The target is a lactonase from Pseudomonadota.

Target sequence: MNPDGSTPVVVLKPEQGFVPNDLVFDKFGGFYFTDFRGNSTTPAGGVYYMAPADRTITPVLQRLSLANGIGLSPDGTTLWVTESGRNLLHKIKLSDATTIAPLGSSIPYRFTGPAPDSLRVDREGNVYVAMMRQGRVMTFAPDGVPIGQILVPKRDQGGNLLSASVALSPTTRDIYIVSADSRATGTAGIFRAASVAPGFKLYSHD

Starting minibinder sequence: SSGDMSREELIEYILDIAMPYPKGGNHADLVEKILAAKNEEELEDALKEVEKAMANADEEEKQFLRFLIKLIAFLMQGFSS

Structure prediction before any mutation:
Amino acid sequence: MNPDGSTPVVVLKPEQGFVPNDLVFDKFGGFYFTDFRGNSTTPAGGVYYMAPADRTITPVLQRLSLANGIGLSPDGTTLWVTESGRNLLHKIKLSDATTIAPLGSSIPYRFTGPAPDSLRVDREGNVYVAMMRQGRVMTFAPDGVPIGQILVPKRDQGGNLLSASVALSPTTRDIYIVSADSRATGTAGIFRAASVAPGFKLYSHD
Amino acid sequence: SSGDMSREELIEYILDIAMPYPKGGNHADLVEKILAAKNEEELEDALKEVEKAMANADEEEKQFLRFLIKLIAFLMQGFSS
Repeated sequence: MNPDGSTPVVVLKPEQGFVPNDLVFDKFGGFYFTDFRGNSTTPAGGVYYMAPADRTITPVLQRLSLANGIGLSPDGTTLWVTESGRNLLHKIKLSDATTIAPLGSSIPYRFTGPAPDSLRVDREGNVYVAMMRQGRVMTFAPDGVPIGQILVPKRDQGGNLLSASVALSPTTRDIYIVSADSRATGTAGIFRAASVAPGFKLYSHD
Repeated sequence: SSGDMSREELIEYILDIAMPYPKGGNHADLVEKILAAKNEEELEDALKEVEKAMANADEEEKQFLRFLIKLIAFLMQGFSS
């Protein structure tokens, strides 16, 4: 989408193209995105970074099954990713935007699924993972230890189980949870609850 | 920051490279509504339209619509005070 109609340089484009699911901007104006592809036995997805200056797309983490939620720690050095196809929470220490630090990758939590979906990180480094089909958001400390959960209303009655996405207020202790009831159309809503800490501003181009 | 893509332009770019649908399709108005939303209520209205589209979508269209749900959540961060 350059002014002359040419496409940006794509360094590592899968033959079938990307299926982006979630993204997070860094402080330089680039962004990481998840490629939501594969299944439990075919890890065809991954995490890619688009550079702000030249729009180059570089792989960061490959061979993920249905890479889904993604977030950055406040200092930008830790990348968190959910892998829906294998029910994993990834914690990735970065030495630069596209390089995993030596011994920097770990899996601090394996979910009982299905399935981890959207992910957000607050200003204290806590991690919030929407559990699709479970009607809840799980909360993790910065080291990846689970420290709590938030239940969406009517979960105990089988309602609002499609909890797919979360967002954090950058200034207040508010978390927004996007969910819907699988038993009826028109039930999608945004539910509000308290977070452990506020989020933070990710990027301002201006 | 002349020369760099805005956040909205980057989002639209990633949609273009992953989107199998013609730009003028059923979802172009929905993308515009989401990106132009000025408050939580407008984003919730867009979310309900995404849910309606999801009900009759094939799997490829559902993947696009799931991305729009993540985009709605991302944009909610901009309205929190």

Every structure here is computed, and every binding outcome is inferred from those structures rather than measured.

Here is what Ile69Gln, Lys70Met and Met76Pro do to the starting binder in the first round: they sharply lower its predicted affinity. All three sit in binder helix 4. Beforehand, Lys70 hydrogen-bonds to target Asn21 and Asn68 and forms a salt bridge with Asp117, Met76 rests against target Tyr176 and Ile190, and Ile69 grazes target Ser165 and Val178. The variant cannot be placed reliably on the target. Methionine cannot replace lysine's polar bonds, and proline tends to break helices, so either could be responsible. The starting design remains the template, meaning the best design so far, on which each round builds.

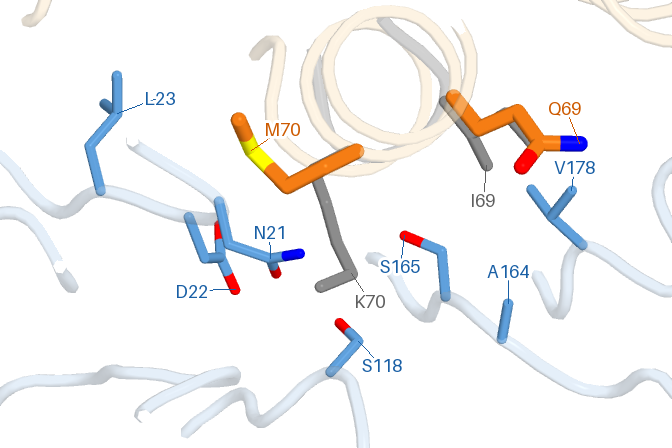
Lys70Met and Ile69Gln laid onto the earlier pose near target Asn21, Asp22 and Val178, with old side chains gray, new ones orange and target residues blue. Each close-up shows one of several predicted models, with close polar atoms joined by dashes; the text counts only contacts that most of the models share.

Arg7Glu, Tyr13Gln and Phe67Met together are predicted to be binding-neutral. In binder helix 1, position 7 loses its contact with target Phe25, and position 13 trades packing against target Met50 for a faint touch on Arg55. In helix 4, Met67 keeps target Asn21 but gives up Pro20 and Leu23. The binder shifts, and new hydrogen bonds, including one from its Glu44 to the backbone of target Ile190, may compensate. The template stays.

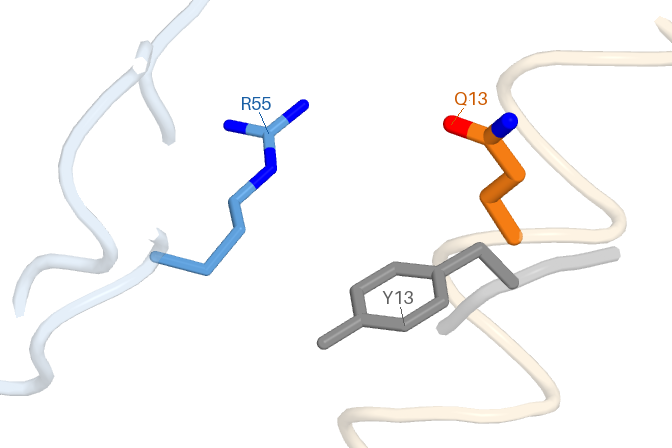
Tyr13Gln beside target Arg55, with the old binder laid onto the new pose.

Where Ile14Phe is made, the binder's predicted affinity climbs. This helix 1 position already lies against target Pro20, Phe31 and Phe33, and phenylalanine keeps those partners while reaching Met50 too. The larger ring probably fills this hydrophobic, partly aromatic patch better, although the pose also shifts. Ile14Phe is carried forward into the template.

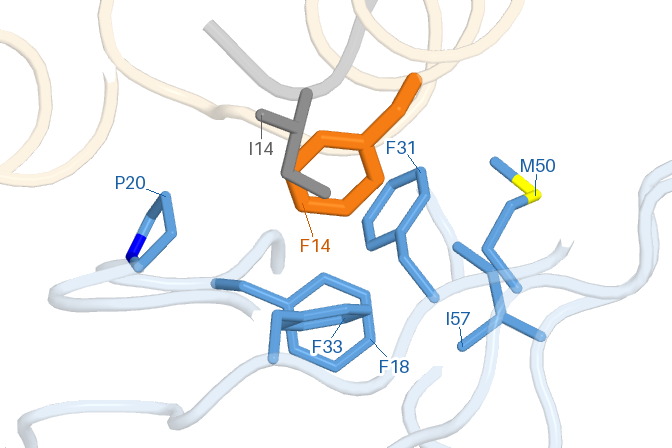
Ile14Phe among target Pro20, Phe31, Phe33 and Met50.

In terms of predicted binding, Ile17Leu is neither a gain nor a loss relative to the template. The helix 1 isoleucine only brushes target Pro14 and Met50, and leucine is similarly loose against target Leu12, Met50 and Ile57. Reshaping such a lightly engaged side chain seems to matter little, and the change is not kept.

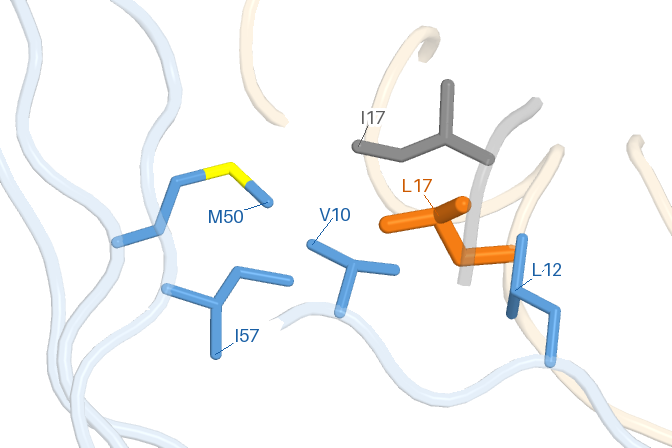
Ile17Leu near target Leu12, Met50 and Ile57.

Swap in Arg66Glu and the design is expected to bind much like the template. Before and after, this helix 4 residue just grazes target Asn21. Tolerance of a full charge reversal suggests that it has no important charged partner in this pose. The template keeps Arg66.

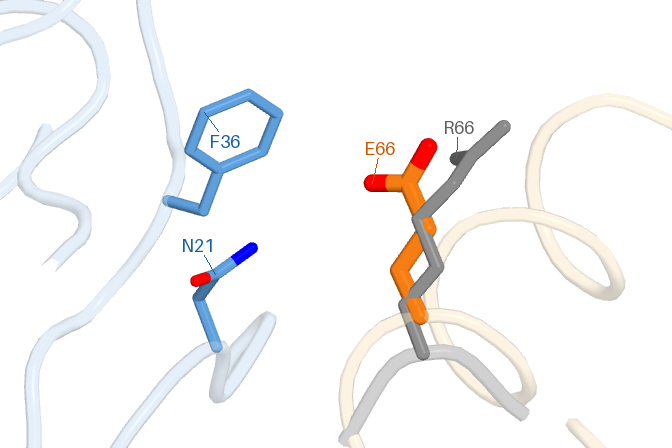
Arg66Glu near target Asn21 and Phe36.

With Lys70Leu introduced, predicted affinity falls steeply, and no dependable bound pose emerges. Besides bonding to target Asn21, Asn68 and Asp117, the binder's lysine lies against target Asp22 and Ser118. Leucine offers these polar groups no hydrogen bonds, so it would probably shield them from water without giving anything back. Because the change comes alone, the loss can be assigned to position 70. It is discarded.

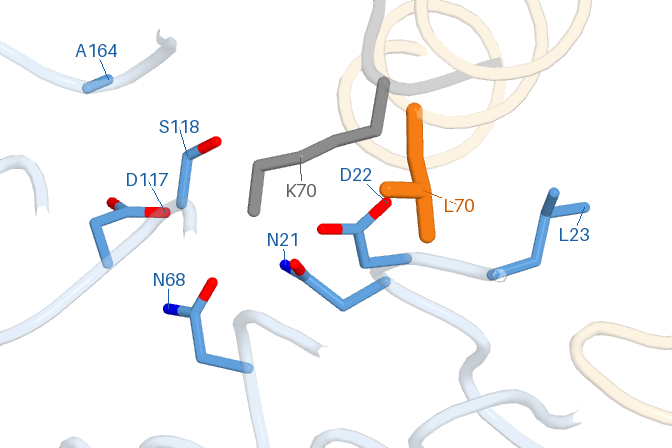
Lys70Leu laid onto the earlier pose among target Asn21, Asp22, Asn68 and Asp117.

Here is what Gln63Val, Lys70Leu and Gln77Trp do together: they greatly lower predicted affinity. In the template's helix 4, Gln63 contacts target Val19 and Phe36, and Gln77 hydrogen-bonds to the backbone of target Phe200. The variant has no trustworthy placement to compare. Lys70Leu is damaging enough alone to explain this, so the round says little about its companions. None is kept.

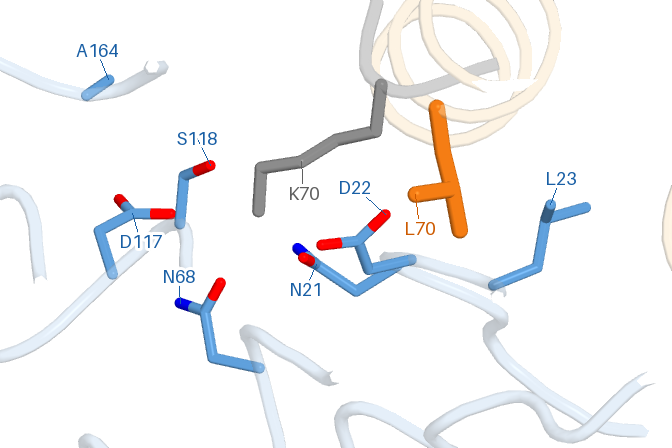
Lys70Leu in this variant, overlaid on the earlier pose beside target Asn21, Asn68 and Asp117.

The combination of Arg7Ile, Phe14Gly and Arg66Asn is a large predicted loss for binding, and it leaves the pose uncertain. In the template, Arg7 meets target Phe25 and His205, while Arg66 hardly engages. Phe14Gly is the likeliest cause, since glycine removes the ring from the target's patch around Phe33 and tends to loosen helices, but its effect is not isolated. The template stands.

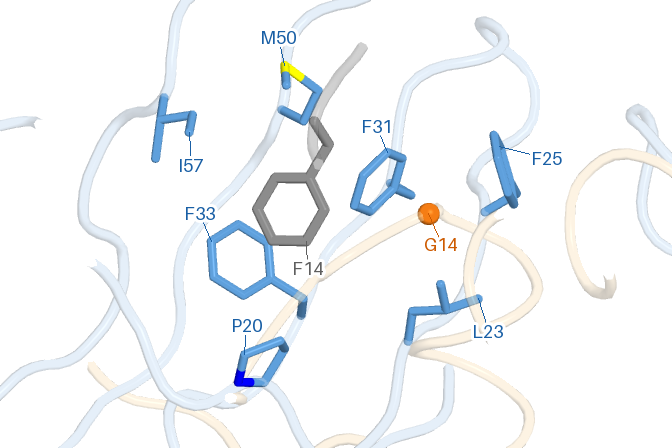
Phe14Gly laid onto the earlier pose near target Pro20, Phe31, Phe33 and Met50.

Where Phe14Trp, Phe67Tyr and Lys70Leu are made, modelled affinity drops a long way, with no convincing complex. Tryptophan enlarges the ring facing target Phe31 and Phe33, and tyrosine adds a hydroxyl to the ring beside target Pro20, Asn21 and Leu23. Lys70Leu again masks whatever the other changes do, so neither aromatic swap can be judged. All three are dropped.

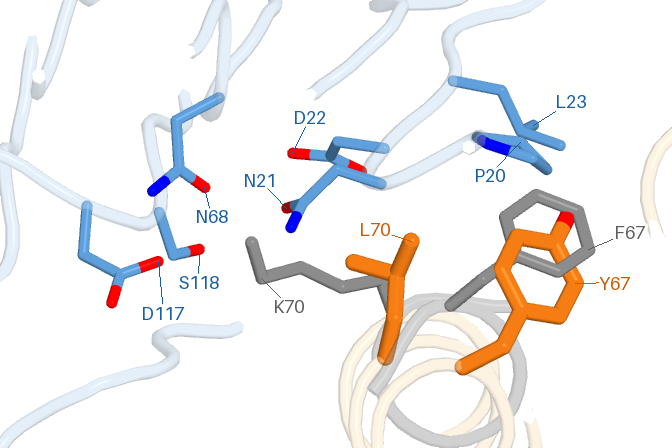
Lys70Leu and Phe67Tyr near target Pro20, Asn21, Leu23 and Asp117.

In terms of predicted binding, Phe14Asn, Ala18Asn and Glu51Trp are a long step backward from the template. The binder shifts, and Asn14 only skims target Leu23 and Phe25, abandoning the patch phenylalanine occupied. Binder loop residue 18 stays marginal, moving from target Gly17 and Phe18 to Leu23. In helix 3, Trp51 turns a faint touch on target Ala188 into packing against Leu162, Ala180 and Ala188. That gain apparently cannot offset the lost hydrophobic contacts at position 14, and the template is unchanged.

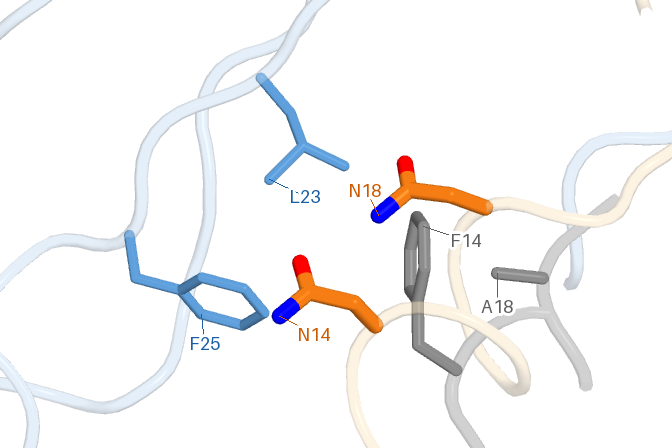
Phe14Asn and Ala18Asn near target Leu23 and Phe25, with the old binder laid onto the new pose.

Swap in Ser80Tyr and the design is predicted to bind about as well as the template. At the end of binder helix 4, serine touches target Pro170, whereas tyrosine lies against target Ser169 and Tyr176. The ring seems to exchange one contact surface for another without net benefit, and it is not adopted.

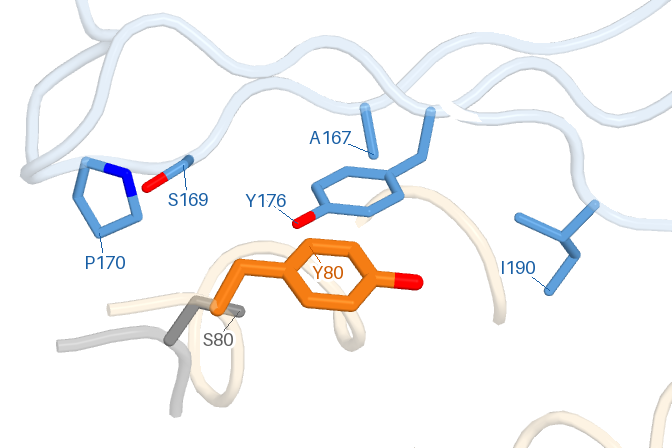
Ser80Tyr beside target Ser169, Pro170 and Tyr176.

With Lys70Thr introduced, computed affinity holds steady. Threonine loses the salt bridge to target Asp117 and the hydrogen bond to Asn68, but it bonds to the backbone of target Asn21 and still touches Asp22. Set beside the leucine result, this suggests that the site needs a hydrogen-bonding partner more than a positive charge. The template retains lysine.

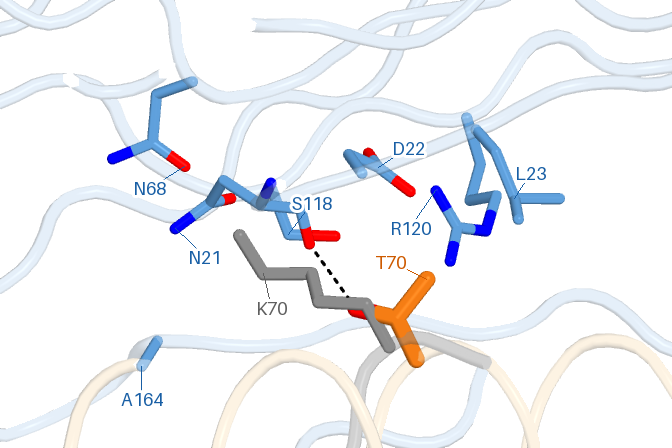
Lys70Thr near target Asn21, Asp22 and Asn68.

Here is what Ala18Leu, Gln63Leu and Lys70Arg do to the binder: they lower its predicted affinity. Leu18 now packs against target Phe33 and Ile57, while Leu63 keeps target Val19 but loses Phe36. Arg70 preserves lysine's polar bonds and adds others to target Ser165 and the Ala164 backbone. The pose shifts and binder Phe14 loses target Met50, but the contacts do not clearly explain the decline. The changes are set aside.

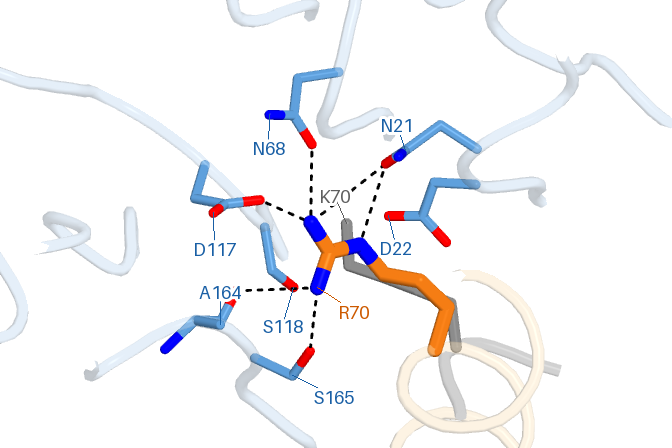
Lys70Arg among target Asn21, Asn68, Asp117, Ala164 and Ser165.

Together, Ile11Met, Phe67Gln and Ser80Leu are a large predicted gain for binding. Gln67 gives up the ring's contacts with target Pro20 and Leu23 but hydrogen-bonds to both the side chain and the backbone of target Asn21. Leu80 leaves target Pro170 to settle against Ala167, Ser169 and Tyr176. In binder helix 1, position 11 loses target Phe25 and finds no steady partner, though binder Leu10 takes up that contact as the pose shifts. Pairing amide with amide and leucine with a largely nonpolar surface plausibly helps, but no single change can be credited. All three enter the template.

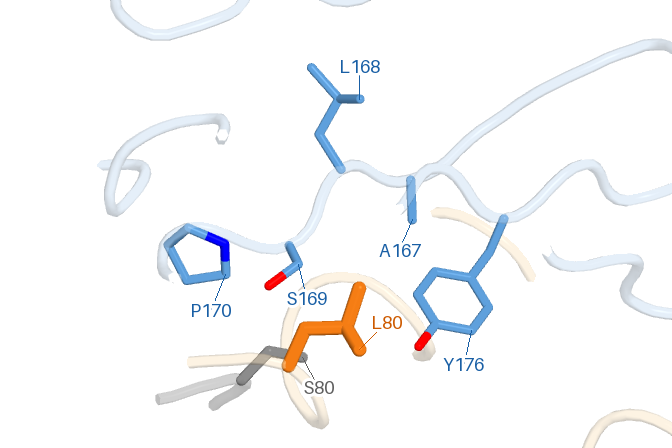
Ser80Leu near target Ala167, Ser169, Pro170 and Tyr176.

Where Ile69Met, Gln77Glu and Gly78Arg are made in helix 4, predicted affinity is preserved. Met69 keeps target Ala164 and Val178 and extends to Ser179 and Ala180. Glu77 turns a hydrogen bond with target Arg120 into a salt bridge and still bonds to the Leu168 backbone, but loses target Leu202 and His205. Position 78 goes from grazing target His205 to having no stable contact. Gains and losses appear to cancel, so the template stays.

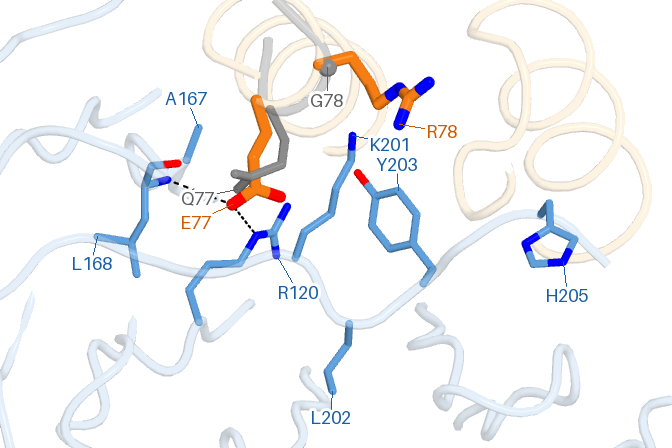
Gln77Glu and Gly78Arg near target Arg120, Leu168, Leu202 and His205.

The best design overall carries Ile11Met, Ile14Phe, Phe67Gln and Ser80Leu. Its interface is confidently modelled, and it is predicted to bind far better than the starting design.

Final sequence: SSGDMSREELMEYFLDIAMPYPKGGNHADLVEKILAAKNEEELEDALKEVEKAMANADEEEKQFLRQLIKLIAFLMQGFLS

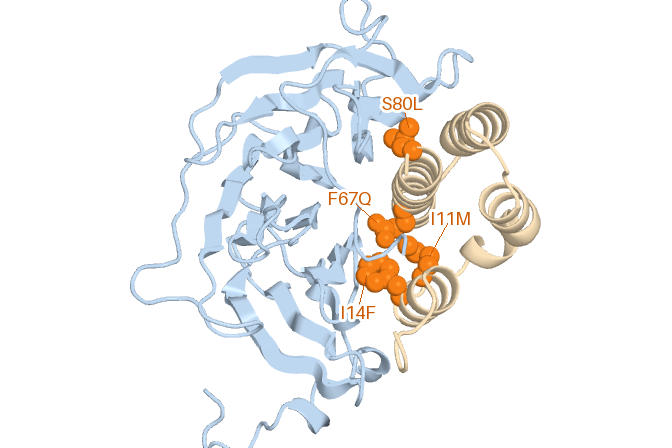
The whole final complex, with the target pale blue, the binder pale orange and side chains that differ from the start shown as orange spheres.

Against this target, the predictions favor a hydrophobic anchor on binder helix 1 and a polar center on helix 4. Binder position 14 does best with phenylalanine, facing target Pro20, Leu23 and Phe33. Position 70 calls for a hydrogen-bond donor near target Asn21, with lysine and threonine both serving. Glutamine at 67, also facing target Asn21, and leucine at 80, against target Tyr176, are favored as a set with Met11.

The final model also rests on binder Gln77 bonding to target Arg120, binder Leu47 packing against target Val178, and binder Glu51 bonding to the backbone of the target loop from Asp181 to Ala188, although none of these is tested alone. The predictions argue most clearly against leucine at binder position 70. On the weaker evidence of combined changes, they also discourage methionine or arginine there, glycine or asparagine at 14, and proline within helix 4.